# Fitting a nanobody to the surface of ThiS

How do you grip a surface that offers so few large side chains? This site on ThiS, a thiamine biosynthesis protein from Acinetobacter, combines glycine-rich loops with small hydrophobic residues and scattered charges. A binder has to cover the greasy parts while accommodating exposed backbone and charged groups that would otherwise hydrogen-bond to water.

All structures and binding effects described here are computed predictions rather than measurements.

The target sequence is: MSEINIQIEAYGGVTRFLPAETIHLKVENPIQVEQVLNQLIKKHPQAEQAVSLCACAIGENIISRQNTIDLDCTLVLLSPVAGG

The starting nanobody is: QVQLVESGGGLVQAGGSLRLSCAASGLTGTLDIMAWFRRAPGKEREFVAAIVVSRGRKYYADSVKGRFTISRDHAKNTVSLQMNSLRPEDTAVYYCAAVVREPSSSSGREEYINYWGQGTRVTVSA

The predicted pose of the binder on its target:
């Protein structure tokens, strides 16, 4: 399995629980968005609840956590989150 | 006190257009994100579109991309949703949401506070 780099960008309340510097994750290729978020939470356990409530985006598209990533990209986390 | 007031909802035939507006008043901090959500009868509230104010970046749900456009009037603290090529499945109550970054009253540290409007109803008839 090859690896890809995922850059994390966060906006809104979730930023309080993440470091200020840019976060890069090296992950297996392919990987589901959900598994990228699990790795992020392992590195920053204090962010778990905030991350669980974020909407996720790649490019201009909001994406499902079940979506598969197979290339280097920026995964964007947005608070407020989709619905309740 | 921060208030979000939506307007522009109504009844429209399929293929038509509507423009929703959301006015923010009473801001005591910096707008970080403005967004639109919708709730169709019997469904969970779903994300429609957002704008990250600091970067001007826009995000759309796949179901509306290419048909809906979010925009912001910085001078008036308003966000709009231009909805074109409307379909019956777009029928929902549309809610404006905002994330505001405010100093804490007790410490001076930042707080991120979520605000929601009361919603505006959009009905798209066949």
């Amino acid at each position: 399995m090859s690896e890809i780099n995922i850059q994390i960008e966060a906006y809104g309340g979730v930023t309080r629980f993440l470091p200020a510097e840019t976060i890069h994750l090296k992950v297996e290729n392919p990987i589901q968005v959900e598994q990228v978020l699990n790795q992020l939470i392992k590195k920053h356990p204090q962010a778990e609840q905030a991350v669980s409530l974020c909407a996720c985006a790649i490019g201009e598209n909001i994406i499902s956590r079940q979506n598969t990533i197979d290339l280097d990209c920026t995964l964007v986390l947005l608070s407020p989150v989709a619905g309740g | 006190q921060v208030q979000l007031v939506e307007s522009g909802g109504g009844l429209v035939q399929a293929g038509g257009s509507l423009r929703l507006s959301c006015a923010a008043s009473g801001l005591t901090g910096t707008l970080d994100i403005m967004a639109w959500f919708r709730r169709a009868p019997g469904k969970e509230r779903e994300f429609v579109a957002a704008i990250v104010v600091s970067r001007g970046r826009k995000y759309y749900a796949d179901s509306v991309k290419g048909r809906f456009t979010i925009s912001r009037d910085h001078a008036k603290n308003t966000v709009s949703l231009q909805m074109n090529s409307l379909r019956p499945e777009d029928t929902a109550v549309y809610y404006c949401a905002a994330v505001v970054r405010e100093p804490s009253s007790s410490s001076g540290r930042e707080e991120y506070i979520n605000y929601w409007g009361q919603g505006t109803r959009v009905t798209v008839s066949a």

Numbering runs sequentially along each chain and follows no antibody scheme. Every substitution is in the nanobody, and each variant is built from and compared with the best design so far, the incumbent.

## CDR1 and CDR3 against the target's loops

V99N puts a small amide in place of a CDR3 valine that rests against target P80. The substitution is predicted to disfavor binding. N99 hydrogen-bonds to the backbone of target S79, and binder N114 picks up target V81, but these additions apparently do not repay the lost proline contact.

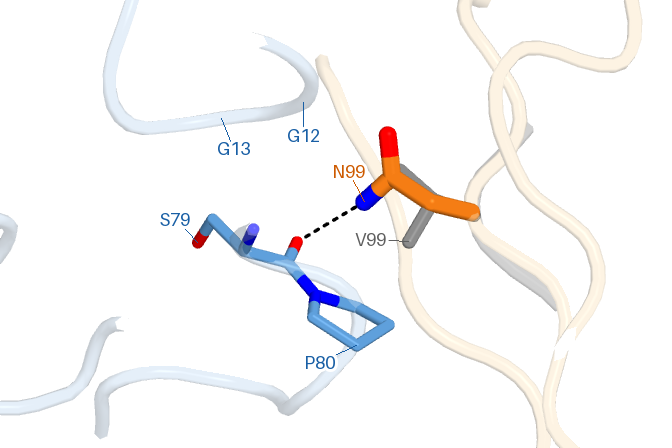
V99N is shown near target S79 and P80, with the old side chain gray, the new one orange and target residues blue. These views use one predicted model apiece and draw its polar contacts as dashes; the text goes by what most predictions agree on, which may be fewer bonds.

I33L moves the branch point of a CDR1 side chain that touches target Y11 and P80. This variant is predicted to bind less avidly than the incumbent. L33 keeps P80 but loses Y11, while target V81 trades binder F37 for N114. Since the two side chains are isomers, shape probably matters here beyond hydrophobicity.

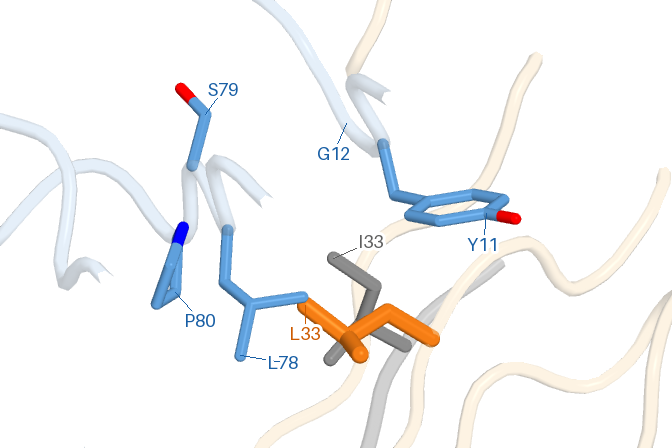
I33L is shown with target Y11, L78 and P80.

Y112K replaces a CDR3 tyrosine that lies against target G12, G13 and R16 and hydrogen-bonds to T15. It is modelled as a far weaker binder, with no reliable bound arrangement. Glycines let a flat ring approach the backbone closely, a fit that flexible lysine may be unable to copy, especially beside a positive arginine.

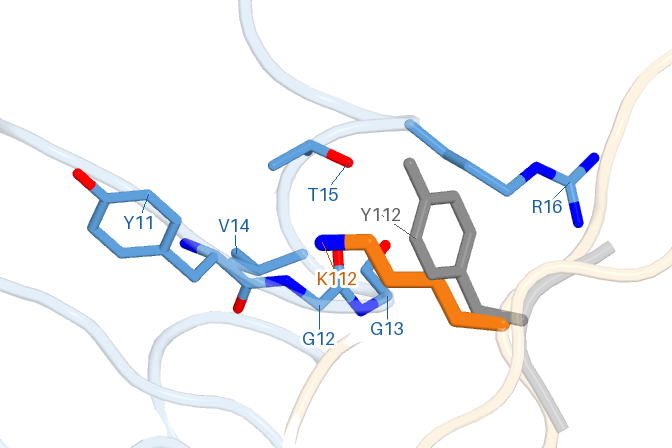
Y112K is laid onto the incumbent's pose near target G12, G13, T15 and R16.

D32F exchanges a CDR1 aspartate, hydrogen-bonded to the backbone of target G12, for an aromatic ring. The variant loses much of its predicted affinity, and its placement is uncertain. Phenylalanine's side chain cannot make that bond, and its bulk may also crowd the loop.

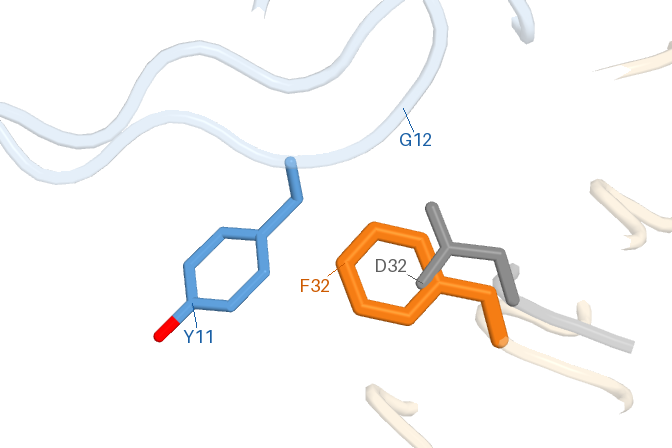
D32F is shown beside target Y11 and G12.

## The target's strands and their flanks

I33E and Y59R together put charges at two packing positions. Binder I33 touches target Y11 and P80, while Y59, in CDR2, spans target A57, E60, I62, V76 and L78. The computed outcome is a large loss. No dependable complex emerges. Burying charge against hydrophobic surface is a plausible cost, though this pair cannot apportion it.

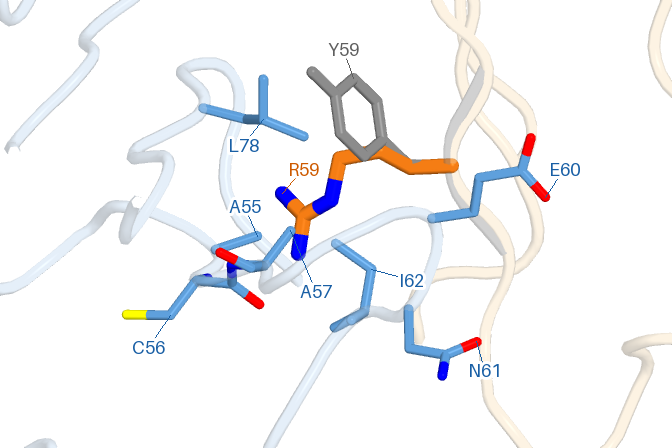
Y59R is overlaid on the incumbent's pose near target A57, E60, I62 and L78.

E110W with Y112S adds one ring to CDR3 and removes another. Binder E110 only grazes target R16, whereas Y112 covers the target's G12, G13 and R16. The pair is predicted to strongly disfavor binding, and the docking is unresolved. Tryptophan may fail to replace the missing tyrosine, or may cause trouble of its own.

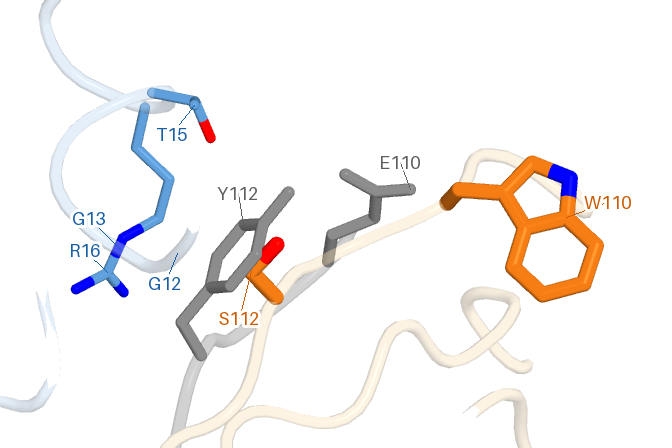
Y112S and E110W are shown with target G12, G13, T15 and R16.

R57K with Y112K alters both the CDR2 arginine that forms a salt bridge with target E9 and the tyrosine over the target's glycines. The variant is expected to bind far less avidly than the incumbent. It has no trustworthy pose. Y112K alone is similarly damaging, so this says little about R57K.

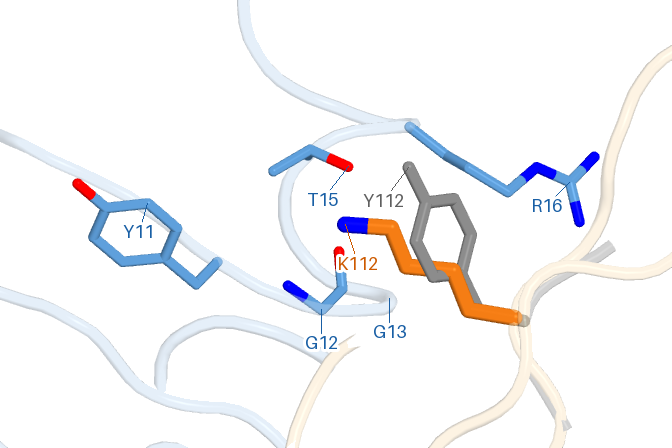
Y112K is superimposed on the incumbent's pose beside target G12, G13, T15 and R16.

Y59V shrinks the tyrosine that covers the target's patch around A57, I62 and L78. The result is a weaker binder in the prediction, without a well-defined position on ThiS. Valine remains hydrophobic but is probably too short to span the patch.

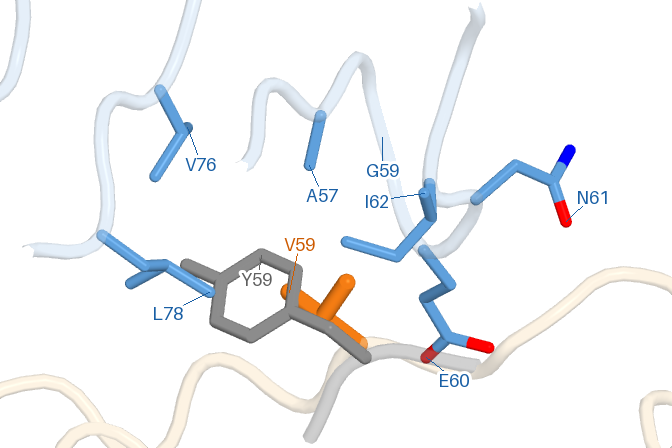
Y59V is shown with target A57, E60, I62, V76 and L78.

Y59K offers the same patch a long, charged side chain in place of the ring. Predicted affinity drops sharply. The new contacts cannot be assigned reliably, but lysine presumably gives up broad packing and adds a charge that is costly to take out of water. The starting design is still the incumbent.

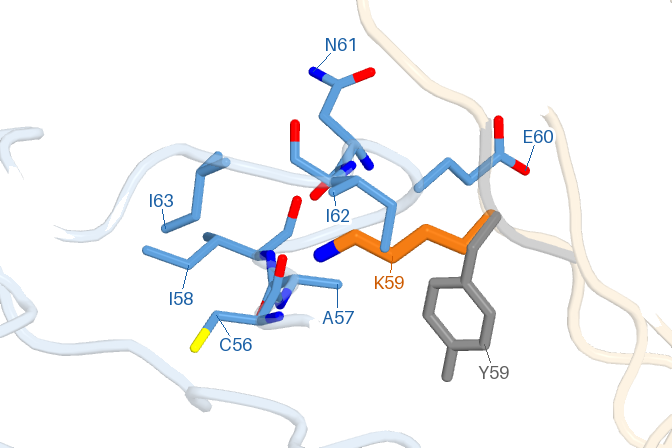
Y59K is laid onto the incumbent's pose near target A57, E60, N61 and I62.

## Around target Y11 and its neighboring glycines

R55L and V99E change a CDR2 arginine leaning on target Y11 and the valine touching target P80. Against the incumbent, the predicted outcome is a gain, and both substitutions carry forward.

L55 still meets target Y11, while E99 lies against target G12 and hydrogen-bonds to the backbone of G13. Binder R57 adds a hydrogen bond to target Y11, although binder D32 loses its bond to G12 and binder I33 leaves P80. A carboxylate suits the exposed backbone NH groups at the start of a helix, where G13 sits, and leucine can cover a ring without burying charge. Either substitution could be responsible.

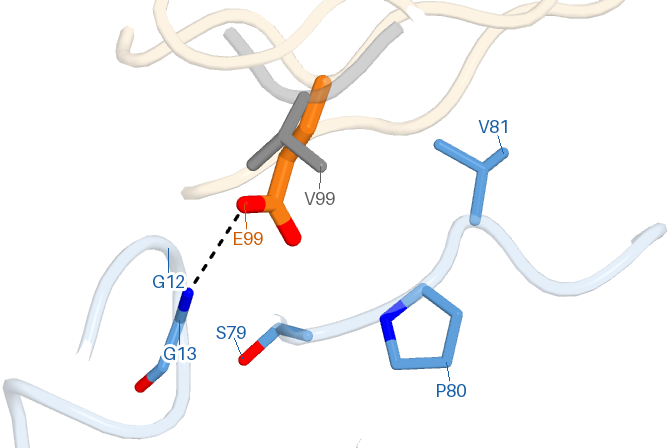
V99E is shown with target G12, G13, S79 and P80.

R57K now comes alone, replacing the arginine that pairs with target E9 and hydrogen-bonds to Y11. It favors binding in the model and joins the incumbent. K57 retains the salt bridge but drops the hydrogen bond, so the contacts do not explain the improvement.

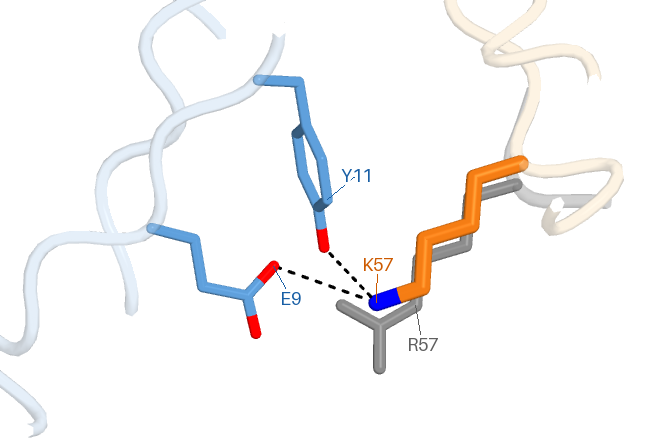
R57K is shown beside target E9 and Y11.

## Along the target's L78 to V81 stretch

N114V makes a CDR3 asparagine that contacts target V81 hydrophobic. The variant is expected to bind about as well as the incumbent and is not kept. V114 meets target P80 instead, while binder A97 and W116 lose contact with V81. The gains and losses may simply cancel.

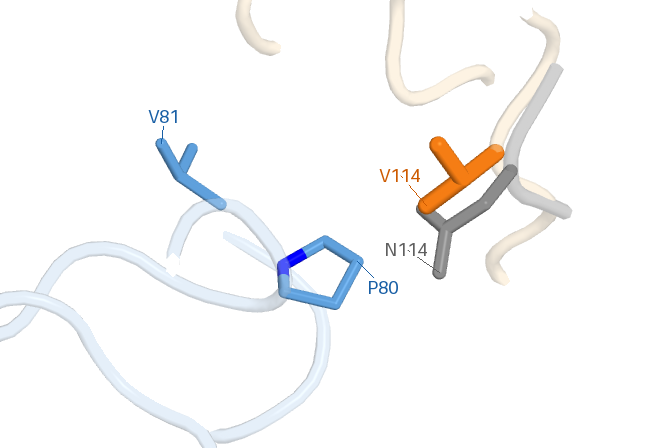
N114V is shown with target P80 and V81.

A50I enlarges a CDR2 alanine that has no consistent contact with the target. This variant is a stronger predicted binder and becomes the incumbent. I50 reaches target I62 and L78, suggesting that it fills spare room over the hydrophobic patch. Elsewhere, binder K57 settles against target Y11, and binder D62 hydrogen-bonds to target N61.

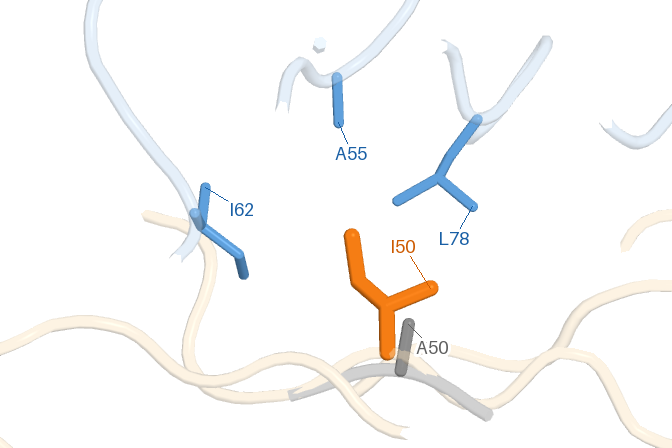
A50I is shown with target A55, I62 and L78.

I33Q puts a polar amide in place of the isoleucine, which now sits against target Y11 and L78. The variant loses predicted affinity. Q33 only brushes target Y11, G12, L78 and S79. Binder F37 gains target V81, but binder I50 loses target I62, and K57 no longer packs against target Y11. Isoleucine's compact shape may therefore support its neighbors' contacts as well as its own.

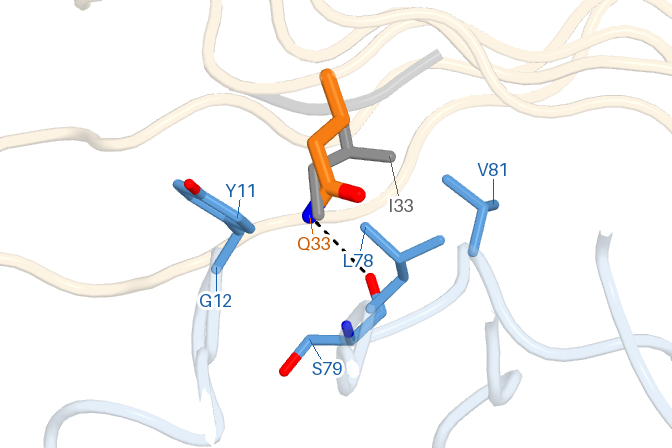
I33Q is shown near target Y11, G12, L78 and S79.

## Across the strands to the start of the helix

Y59L substitutes an aliphatic side chain for the ring spanning target A57, E60, I62, V76 and L78. The modelled outcome is a large loss. L59 keeps A57, E60 and L78 but misses I62 and V76, and binder K57 loses its packing with target Y11. Taken with valine and lysine, this suggests that the position needs tyrosine's breadth and reach.

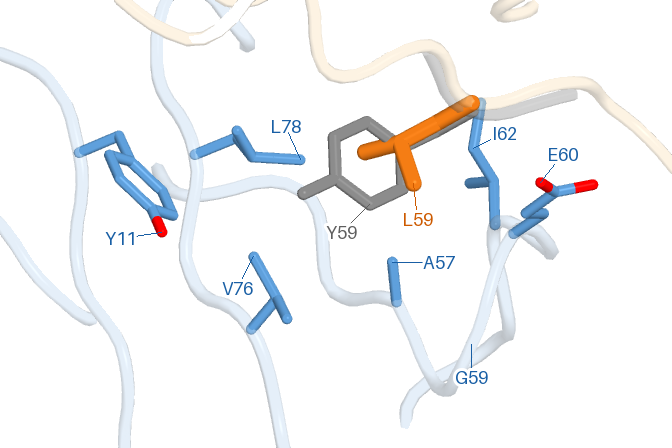
Y59L is shown with target A57, E60, I62, V76 and L78.

E99F replaces the glutamate that touches target G12 and bonds to the G13 backbone. The substitution is predicted to disfavor binding strongly. F99 contacts target P80 and V81 instead, and binder W116 loses target G83. Like valine and asparagine, phenylalanine engages the target's C-terminal stretch, which seems less rewarding from this position than a hydrogen bond at the helix.

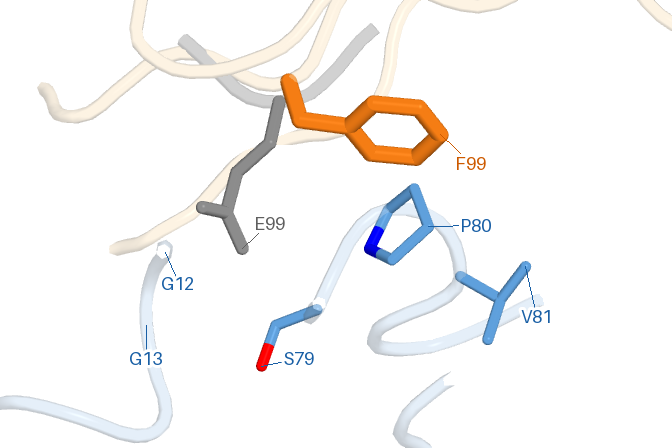
E99F is shown with target G12, G13, P80 and V81.

I33S and K57I change two residues that flank target Y11. Binder I33 also touches target L78, while K57 hydrogen-bonds to Y11 and pairs with target E9. The variant is expected to bind far less avidly than the incumbent, and its bound geometry is unclear. Serine probably supplies too little packing and isoleucine cannot form the salt bridge, but their effects cannot be separated.

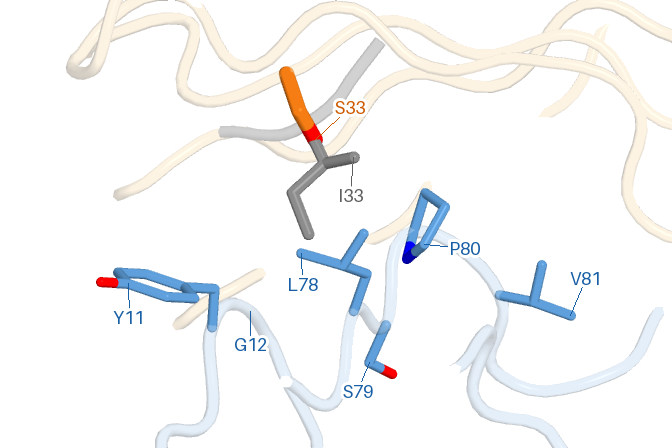
I33S is shown near target Y11, G12, L78 and P80.

## The whole interface

The best design carries A50I, R55L, R57K and V99E. It is predicted to bind far better than the starting nanobody, with a confidently modelled interface.

Its sequence is: QVQLVESGGGLVQAGGSLRLSCAASGLTGTLDIMAWFRRAPGKEREFVAIIVVSLGKKYYADSVKGRFTISRDHAKNTVSLQMNSLRPEDTAVYYCAAEVREPSSSSGREEYINYWGQGTRVTVSA

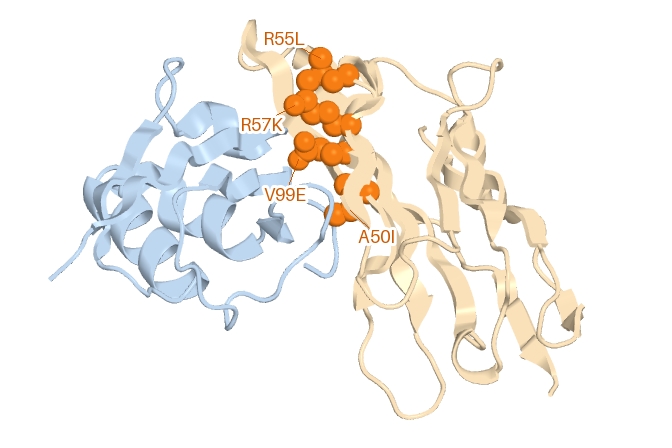
The final complex shows the target in pale blue and the binder in pale orange, with the side chains changed by A50I, R55L, R57K and V99E as orange spheres.

Over the target's strands, the predictions favor closely fitted hydrophobic side chains: a broad tyrosine at binder position 59, isoleucine at 50 to reach target I62 and L78, and isoleucine at 33 against target Y11 and L78. Binder V52 and L55 also border Y11, and lysine is preferred to arginine at 57, opposite target E9.

At the target's G12 and G13, they favor the flat ring of binder Y112 and a backbone hydrogen bond from binder E99. The framework contributes too, through residues left unchanged here. Binder Y60 pairs its backbone with target E60 and I62, binder D62 and K65 bond to target N61, and binder F47 and W116 cover target A55 and the tail, respectively.

The predictions argue against aliphatic or charged replacements at binder position 59, reshaping 33 or making it polar, removing the ring at 112, and placing phenylalanine at 32 or 99. They favor hydrophobic bulk where it fills unused space, and charge where a backbone group or an opposite charge can meet it.